# Antibody mutations against a ComFB family protein

The target is a late competence development ComFB family protein from Eubacteriales.

Target sequence: MNGEDANSYVIKNVVEELVAFHLDDCIAAAGTCGCPRCRADITAYTLNHFPPRYVVTEMGDILVRANMMTPQSGADIIAEVMQAIKVVSQSPHHKSESPVG

Starting antibody Fv, numbered sequentially along each chain: VH: EVQLQESGPSLVKPSQTLSLTCSVTGDSIELGLWSWIRKFPGNKLEYMGYIFLEPYIFYHPSLKSRISITRDTSKNQYYLQLNSVTTEDTATYYCARGAGYYWGQGTSVTVSS VL: DIVLTQSPATLSVTPGDSVSLSCRASQSVYSSLHWYQQKSHESPRLLIKYATTLMSGIPSRFSGSGSGTDFTLSINSVETEDFGMYFCQQRHESPTTFGGGTKLEIK

Backbone model:
Amino acid sequence: MNGEDANSYVIKNVVEELVAFHLDDCIAAAGTCGCPRCRADITAYTLNHFPPRYVVTEMGDILVRANMMTPQSGADIIAEVMQAIKVVSQSPHHKSESPVG
Amino acid sequence: EVQLQESGPSLVKPSQTLSLTCSVTGDSIELGLWSWIRKFPGNKLEYMGYIFLEPYIFYHPSLKSRISITRDTSKNQYYLQLNSVTTEDTATYYCARGAGYYWGQGTSVTVSS
Amino acid sequence: DIVLTQSPATLSVTPGDSVSLSCRASQSVYSSLHWYQQKSHESPRLLIKYATTLMSGIPSRFSGSGSGTDFTLSINSVETEDFGMYFCQQRHESPTTFGGGTKLEIK
């Protein structure tokens, strides 16, 4: 049997980590709903409108964030998250209140 | 682990400018949202404003004419400047990550002749 | 501005009691309502973000509920370390605002 180190490797879209890193700040700046559903909708919209960046890394490796965070990449993500917030906040999918006639 | 530390004068005379510094360790301030919040005697909290990535900056409307929040990323510091202070500006001033995710220790500022 | 009204202003309890603190918003803030604890001589500490999300390191005896205009912070079996001030904050609309606080004190 070959004596290789069996590491757990995962494929990560670094953009998911960058969105998560900036999401609270963007929600705060926009003054929008941050419930779990709205956060998920904002994240999904952003990921569907921003090119993915897949890397292979070890499970639990936080260095991916440090290596992929340039000032321009961060600014571009923030702009896209803010655009996603505008879209999601117009028709939020969180539990709605009863309709008013 | 993000840590914030306020520094500045504890006593300022009316009509002068209050200038405070927030020194941040454990993370870069460049792309984050960074706030100033104050607590008046009687436990009333007021959100003064934030600095974030341009064009996103916010000042409380009641302070807009005399407040400035700026940063120096090379020092990893951000600053509060409040002009033309009165005794009504006597408060404990906090810097904070985001709109209140982590808070500094606070610095007590008294405005008095 | 959105006004947050916290009640009661003071709540006197014995350790081991379970309590609920109320925060009512003057208009819907959806789930953009956050809870802070400030003990004597300390800075505020975020307990719960977005109405129900418990922050890392906060004991599970704390929980939040509500949406829209009516919110509750619950403490199941109060411990002596829990006494202090509790504030709610809305981040739905600028300017973000805080409630007047509830003082939790030993009976």

All structures and binding outcomes here are computed rather than measured.

## VH Leu33→Asn, VH Tyr50→Arg, VL Lys49→Tyr

Problem: What happens when CDR-H1, CDR-H2 and the VL framework change together?

Solution: The candidate shows a large predicted loss. In the starting design, VH Leu33 lies against target Asp25, Ala28 and Ala29, VH Tyr50 hydrogen-bonds to the Ala29 backbone, and VL Lys49 forms a salt bridge with target Asp24. The mutant has no reliable pose, and no single mutation can be blamed. The starting design remains the working design.

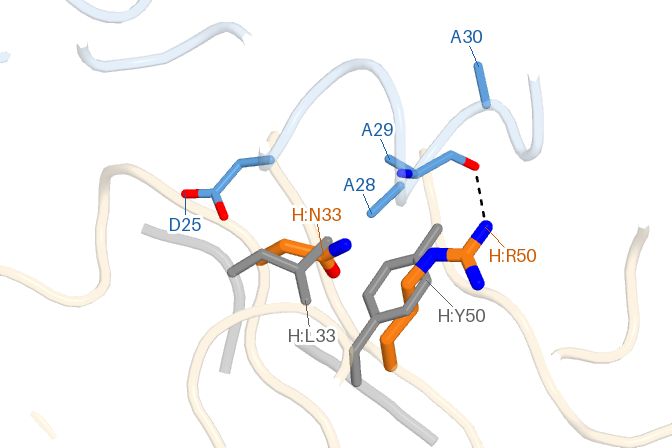
VH Leu33→Asn and Tyr50→Arg near target Asp25, Ala28 and Ala29, with old side chains gray, new ones orange and target residues blue. In every panel, a dashed line is a polar contact in that particular model; some don't hold up in repeat predictions, and the text doesn't count them.

## VH Phe52→Trp, VH Leu53→Glu, VH Tyr56→Val

Problem: How do these CDR-H2 mutations affect the working design?

Solution: The predicted effect is strongly negative. VH Phe52, Leu53 and Tyr56 originally cover a largely nonpolar helical surface including target Ala29, Ala75, Ile78 and Met82. Added bulk, a buried charge or lost coverage could each hurt, but the candidate's placement is too uncertain to tell. It is dropped.

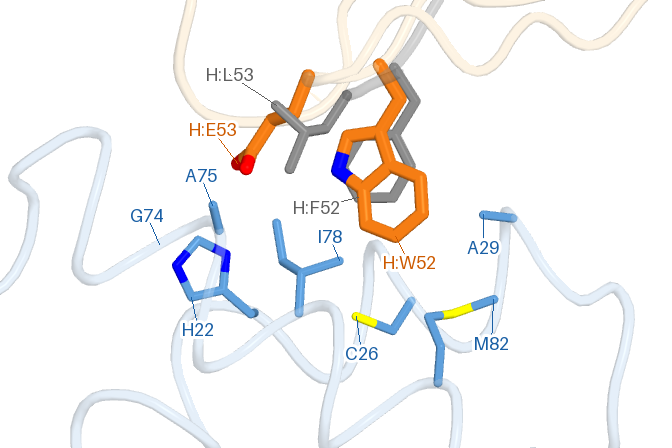
VH Phe52→Trp and Leu53→Glu near target Ala29, Ala75 and Ile78.

## VL Tyr30→Ser, VL Tyr50→His, VL His92→Ser

Problem: What do smaller side chains in each VL CDR do?

Solution: They make a poorer predicted binder, which is set aside. Beforehand, VL Tyr30 rests on target Cys33 and His94, VL Tyr50 on Ile27 and Gly34, and VL His92 grazes Gly31 and Thr32. Reduced aromatic packing may be responsible, though no dependable pose emerges.

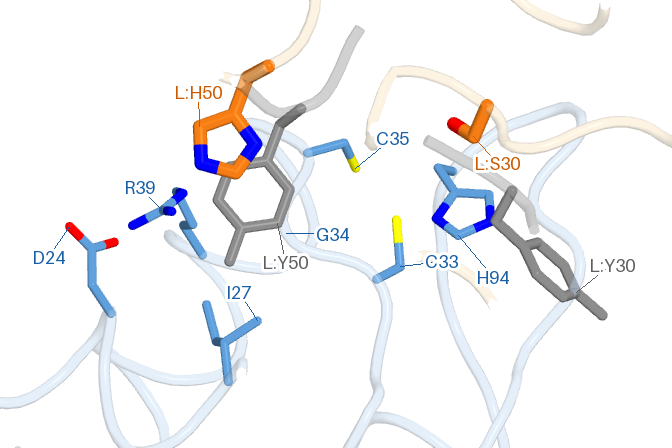
VL Tyr50→His and Tyr30→Ser near target Ile27, Cys33, Gly34 and His94.

## VH Gly32→Arg

Problem: What comes of a long, positive side chain in CDR-H1?

Solution: It brings a predicted gain. The glycine only brushes target Asp25, whereas arginine forms a salt bridge with it, lies against target Phe21 and hydrogen-bonds to that residue's backbone. These additions apparently outweigh VH Leu31 losing contact with target His22. This becomes the working design.

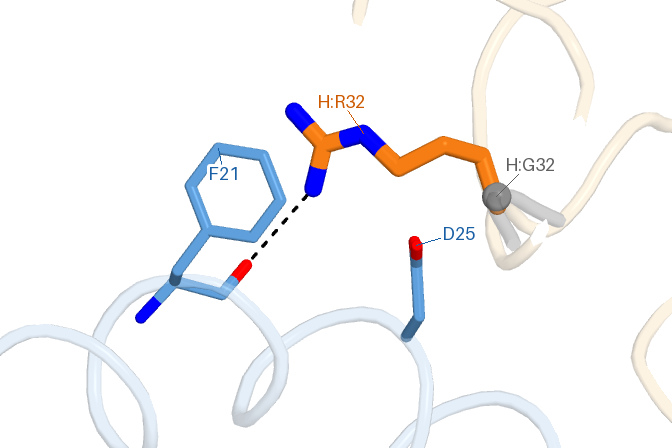
VH Gly32→Arg beside target Phe21 and Asp25.

## VH Glu30→Ala, VH Leu53→Ile, VL Tyr30→Ser

Problem: What follows from shortening CDR-H1 and CDR-L1 residues while swapping a CDR-H2 leucine for its isomer?

Solution: Predicted binding is about unchanged. VH position 30 gives up a faint contact with target Pro71, and VH Ile53 covers target Ala75 and Ile78 as leucine does. VL Ser30 only skims target His94, where tyrosine sits snugly, suggesting that this contact is dispensable. The working design stays.

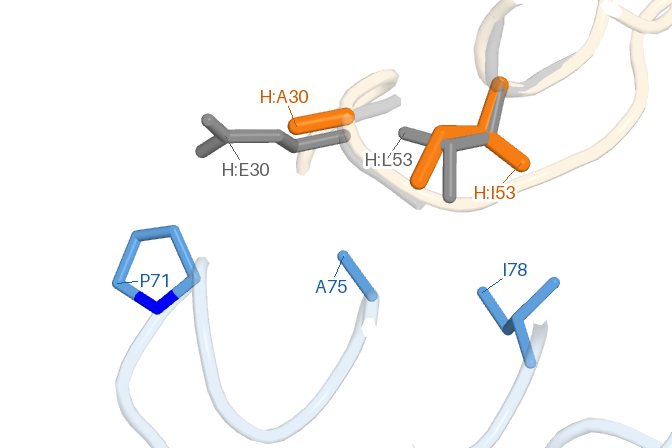
VH Leu53→Ile and Glu30→Ala near target Pro71, Ala75 and Ile78.

## VH Leu53→Ile, VL Ser94→Thr, VL Thr96→Leu

Problem: How does the same CDR-H2 swap fare alongside CDR-L3 mutations?

Solution: This candidate is a better predicted binder, and all three mutations carry forward. VH Ile53 retains target Ala75 and Ile78, while neither new VL residue contacts the target steadily. Elsewhere, VL Ser31 gains a hydrogen bond to the target Cys35 backbone, VL His92 bonds backbone to backbone with target Thr32, and VL Tyr50 leaves target Arg39. The benefit may be indirect and cannot be assigned to one mutation.

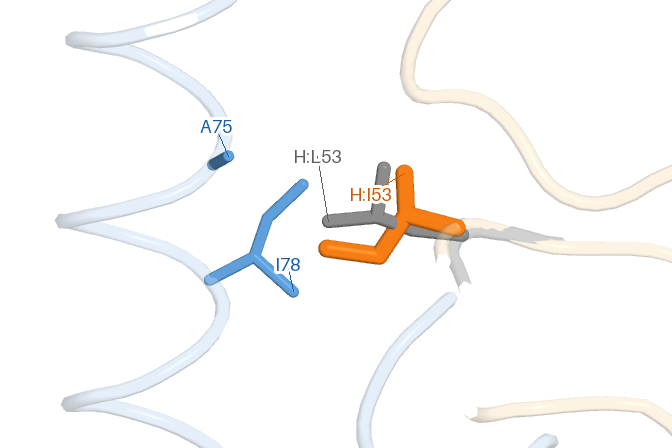
VH Leu53→Ile beside target Ala75 and Ile78.

## VH Leu33→His

Problem: What does a polar ring do at this CDR-H1 position?

Solution: Histidine causes a large predicted loss and is discarded. It still meets target Asp25, Ala28 and Ala29, but a bond to the Asp25 backbone replaces the hydrogen bond from leucine's own backbone. VL Ser31 also loses its bond to target Cys35. These modest changes do not fully explain the drop; the alanines may prefer a nonpolar neighbor.

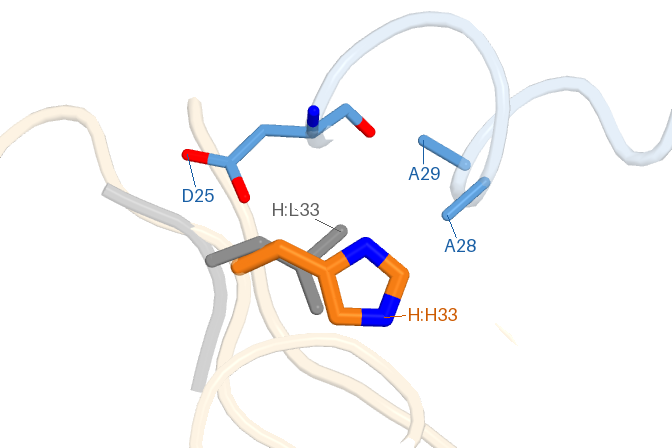
VH Leu33→His beside target Asp25, Ala28 and Ala29.

## VH Leu31→Asn

Problem: How does an amide compare with leucine here in CDR-H1?

Solution: The predicted effect is neutral, so leucine stays. It lies across target Pro71, Gly74, Ala75 and Ile78. Asparagine keeps Gly74 and Ile78 and hydrogen-bonds to the Pro71 backbone. Meanwhile, VH Glu30 settles against Pro71 and VL Tyr50 bonds to target Arg39. The new contacts plausibly offset the lost packing.

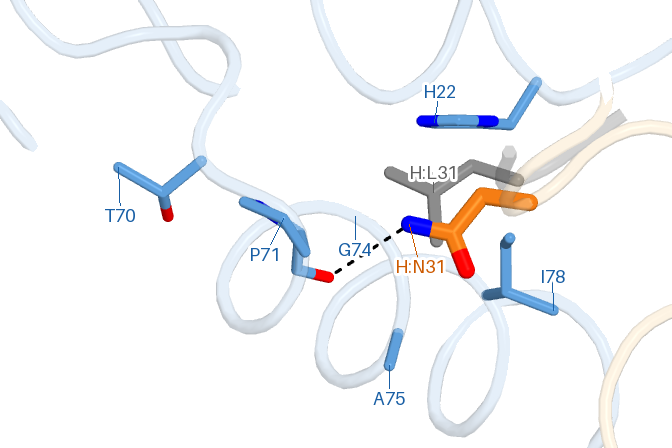
VH Leu31→Asn near target Pro71, Gly74, Ala75 and Ile78.

## VH Leu31→Tyr, VH Phe52→Trp, VH Ala99→His

Problem: What happens with a larger side chain in each VH CDR?

Solution: The result is a much poorer predicted binder, and it is not kept. VH Leu31 and Phe52 already share target Ile78, while VH Ala99 just reaches target Ala28. Crowding is possible, but the model cannot place the mutant with confidence. Both candidates containing VH Trp52 fare badly, though neither isolates it.

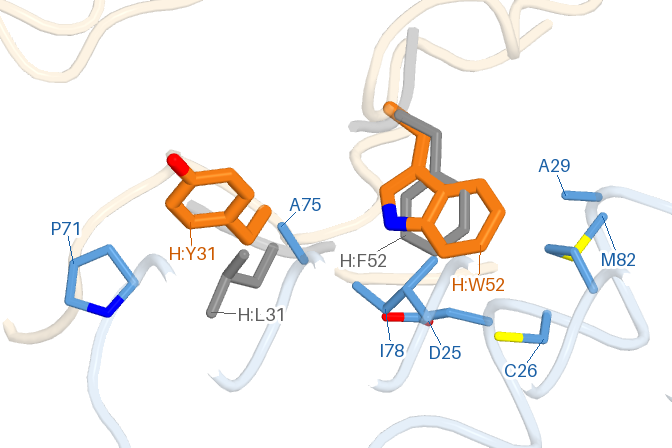
VH Leu31→Tyr and Phe52→Trp near target Ala29, Pro71 and Ile78.

## VH Arg32→His, VH Arg97→Glu, VL Ser32→Tyr

Problem: What results from replacing the CDR-H1 and CDR-H3 arginines and enlarging a CDR-L1 serine?

Solution: There is a predicted loss, so the working design stands. The arginines' salt bridges to target Asp25 disappear, as does the VL Ser32 hydrogen bond to the target Gly34 backbone. The antibody docks differently, with VH His32 and Glu97 grazing target Gln83 and VL Tyr32 against target Phe50 and Pro51. Losing positive charge opposite Asp25 may contribute.

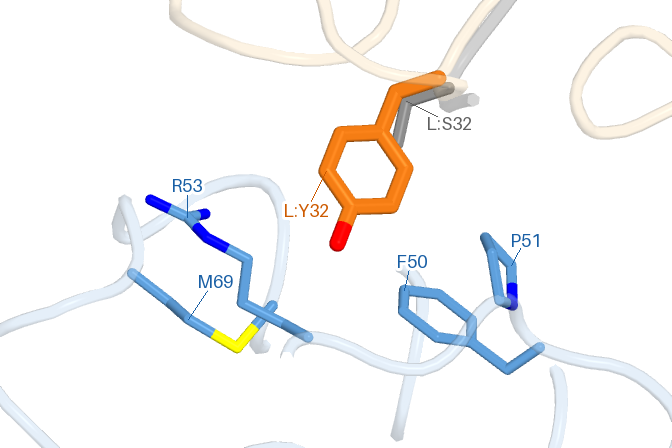
VL Ser32→Tyr near target Phe50 and Pro51, with the earlier binder overlaid on the candidate's pose.

## VH Tyr101→Phe

Problem: What is the effect of removing this CDR-H3 hydroxyl?

Solution: Predicted binding holds level. Tyrosine touches and hydrogen-bonds to target Asp24, while phenylalanine makes no lasting target contact. The bond seems to add little, perhaps because water can serve the aspartate equally well. Tyrosine is retained.

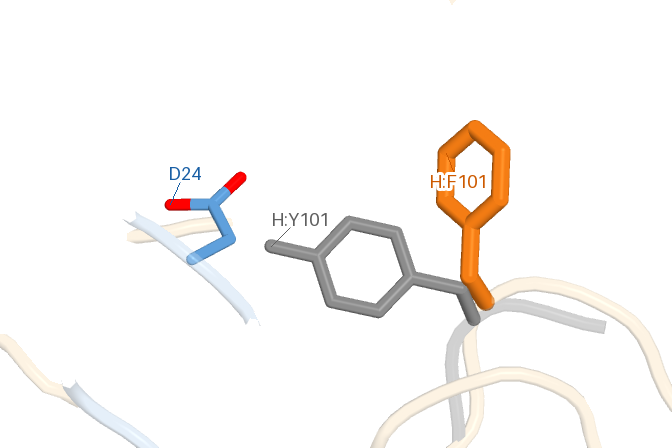
VH Tyr101→Phe near target Asp24.

## VH Tyr50→Arg

Problem: How does this CDR-H2 mutation behave alone?

Solution: On its own it has a strongly negative predicted effect and is rejected. Tyrosine both covers target Ala29 and hydrogen-bonds to its backbone. Arginine can donate hydrogen bonds too, but its charge probably suits this alanine-rich stretch poorly. That remains an inference, since the mutant's pose is unresolved.

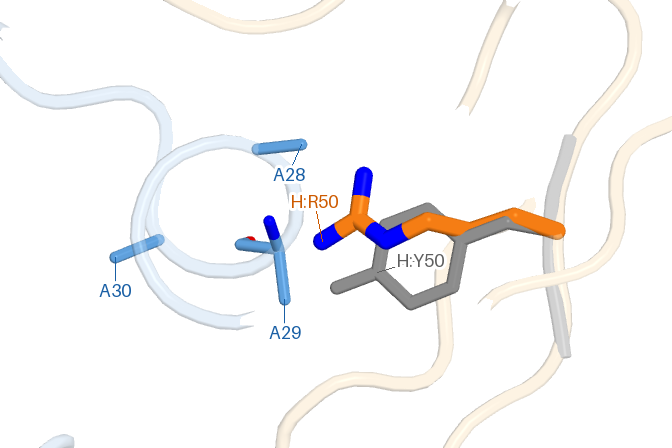
VH Tyr50→Arg near target Ala28, Ala29 and Ala30, with the variant overlaid on the earlier design's pose.

## VH Ile53→Tyr, VL Ser31→Leu, VL Tyr50→Arg

Problem: What do these mutations in CDR-H2, CDR-L1 and CDR-L2 do together?

Solution: They yield a predicted loss and go no further. VH Tyr53 keeps target Ala75 and Ile78, but VL Leu31 lacks serine's bond to the target Cys35 backbone. VL Arg50 trades packing on target Gly34 for a salt bridge with Asp24, close to the like-charged Arg39. VL Lys49 loses its own Asp24 bridge, and VL Ser32 its Gly34 bond. The new bridge may merely replace the old while adding repulsion.

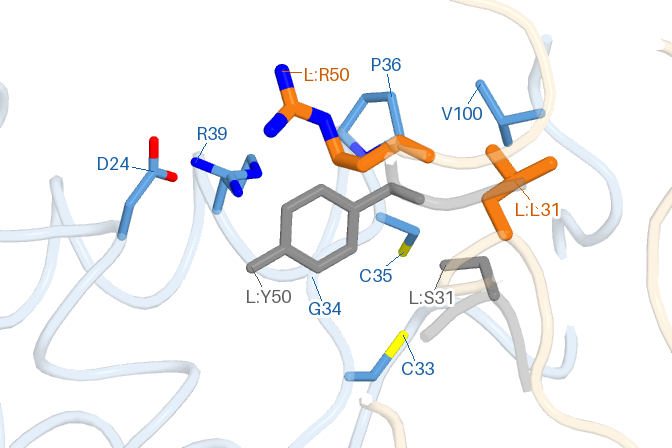
VL Tyr50→Arg and Ser31→Leu near target Asp24, Cys35 and Arg39.

## VH Leu33→Asn

Problem: How does this CDR-H1 amide perform by itself?

Solution: A large predicted loss follows, and leucine stays. Asparagine hydrogen-bonds to the target Asp25 backbone but no longer covers Ala28 and Ala29. VL Ser31 loses its bond to target Cys35, while VL Tyr50 gains contact with Arg39. Since histidine keeps the alanine contacts and also fares badly, leucine's nonpolar character and shape seem to matter more than contact alone.

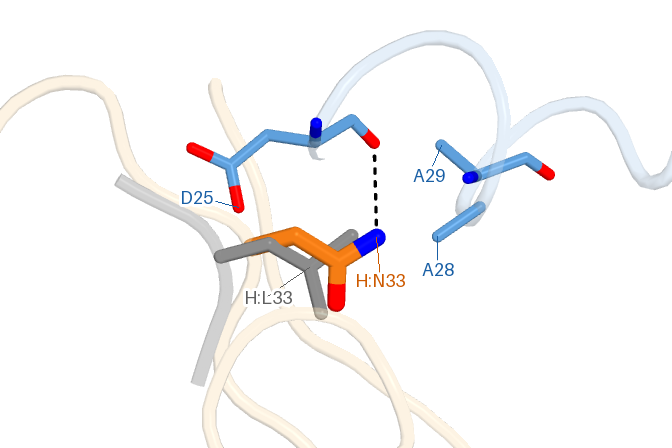
VH Leu33→Asn beside target Asp25, Ala28 and Ala29.

## VL Lys49→Gln

Problem: What happens when this framework charge is removed?

Solution: There is little predicted change, and lysine is kept. Glutamine gives up the salt bridge to target Asp24, and VL Ser31 and Ser32 lose their bonds to the target backbone. VL Tyr50 gains a hydrogen bond to target Arg39, which may compensate. Again, a contact with Asp24 looks optional.

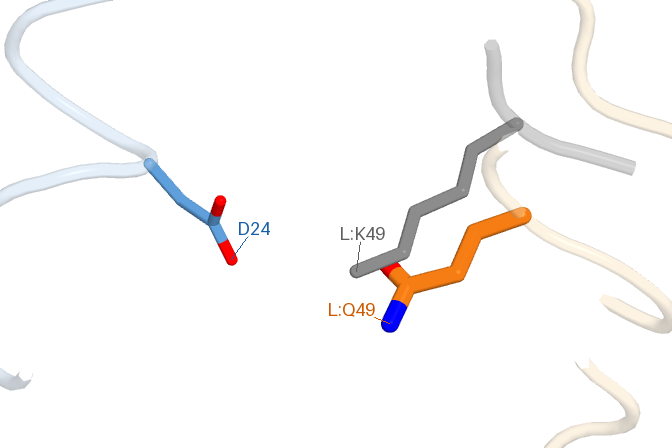
VL Lys49→Gln near target Asp24.

## VL Thr94→Leu

Problem: What does a longer, nonpolar side chain do in CDR-L3?

Solution: The predicted effect is positive, making this the working design. Threonine has no stable target contact, but leucine reaches target Gly31, whose lack of a side chain leaves the loop backbone accessible. This packing appears to outweigh the loss of the hydrogen bonds from VL Ser31 and His92 to target Cys35 and Thr32.

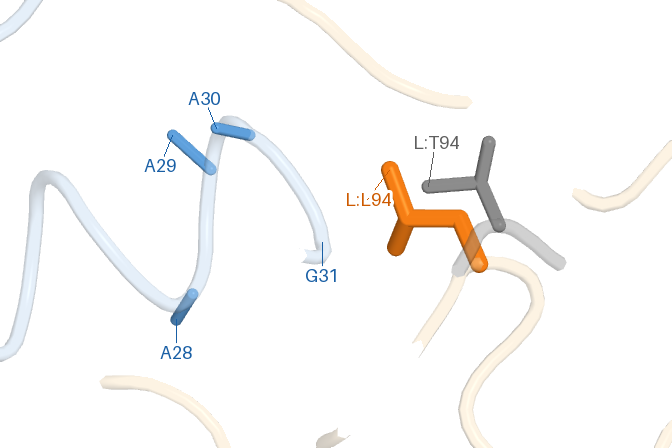
VL Thr94→Leu near target Ala30 and Gly31.

## VL His92→Asn

Problem: How does an amide compare with histidine in CDR-L3?

Solution: The candidate is a similar predicted binder, so histidine remains. Both residues only graze target Gly31, Thr32 and Cys33, suggesting that neither side chain contributes much.

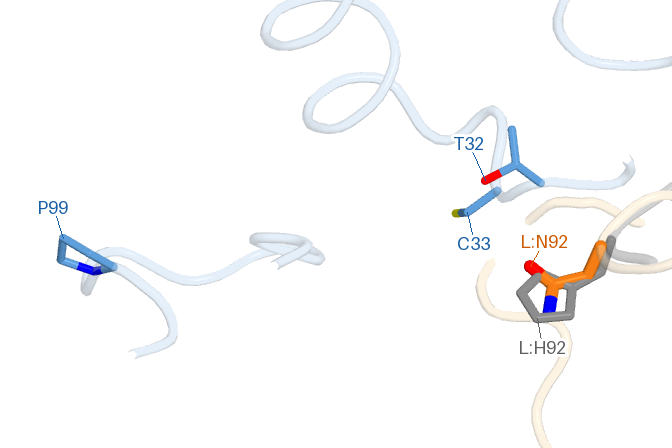
VL His92→Asn near target Thr32 and Cys33.

## VH Leu31→Phe, VH Tyr101→Phe, VL Leu94→Val

Problem: What comes of these nonpolar substitutions in CDR-H1, CDR-H3 and CDR-L3?

Solution: Together they give a predicted loss and are not adopted. VH Phe31 keeps target Pro71 and Ile78 but exchanges Gly74 for Ala75. VH Phe101 lets go of target Asp24, and the shorter VL Val94 scarcely reaches target Gly31. Because VH Tyr101→Phe is neutral alone, the other mutations are likelier causes, though their effects cannot be separated.

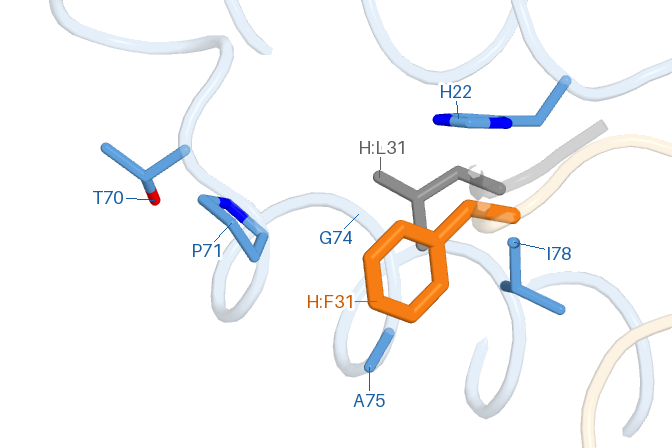
VH Leu31→Phe near target Pro71, Gly74, Ala75 and Ile78.

## The final design

The best design carries VH Gly32→Arg, VH Leu53→Ile, VL Ser94→Leu (by way of threonine) and VL Thr96→Leu. It is a far better predicted binder than the start, with a confidently modelled interface.

Final sequence: VH: EVQLQESGPSLVKPSQTLSLTCSVTGDSIELRLWSWIRKFPGNKLEYMGYIFIEPYIFYHPSLKSRISITRDTSKNQYYLQLNSVTTEDTATYYCARGAGYYWGQGTSVTVSS VL: DIVLTQSPATLSVTPGDSVSLSCRASQSVYSSLHWYQQKSHESPRLLIKYATTLMSGIPSRFSGSGSGTDFTLSINSVETEDFGMYFCQQRHELPLTFGGGTKLEIK

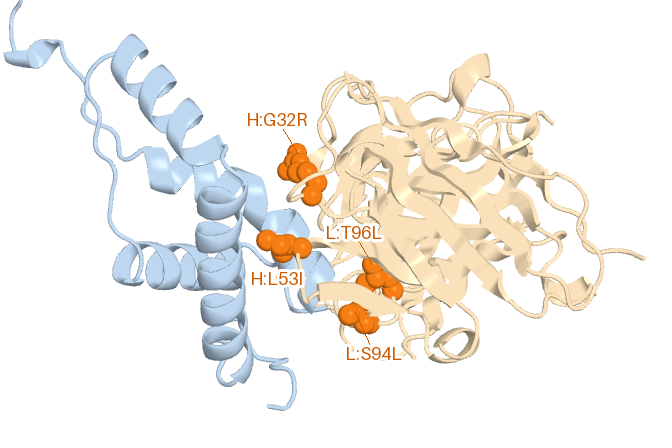
The final complex, with the target pale blue, the binder pale orange and side chains that differ from the start as orange spheres.

## What this target wants from a binder

The predictions favor a close fit to the target helix carrying Asp25, Ala28 and Ala29. They prefer leucine at VH 33 and tyrosine at VH 50, which combines packing with a backbone hydrogen bond. Positive charge suits target Asp25, which pairs with VH Arg32 and Arg97.

Around target Ala75, Ile78 and Met82, the favored design presents hydrophobic surface through VH Phe52, Ile53 and Tyr56, although these are never varied alone. VH 31 accepts leucine or asparagine. At target Gly31, the predictions favor a nonpolar side chain with leucine's reach at VL 94. The individual contacts from VH Tyr101 and VL Lys49 to target Asp24 appear less important.

The clearest things to avoid are histidine or asparagine at VH 33 and arginine at VH 50. With less certainty, the predictions also disfavor tryptophan at VH 52, removing the charges facing target Asp25, and adding positive charge beside target Arg39.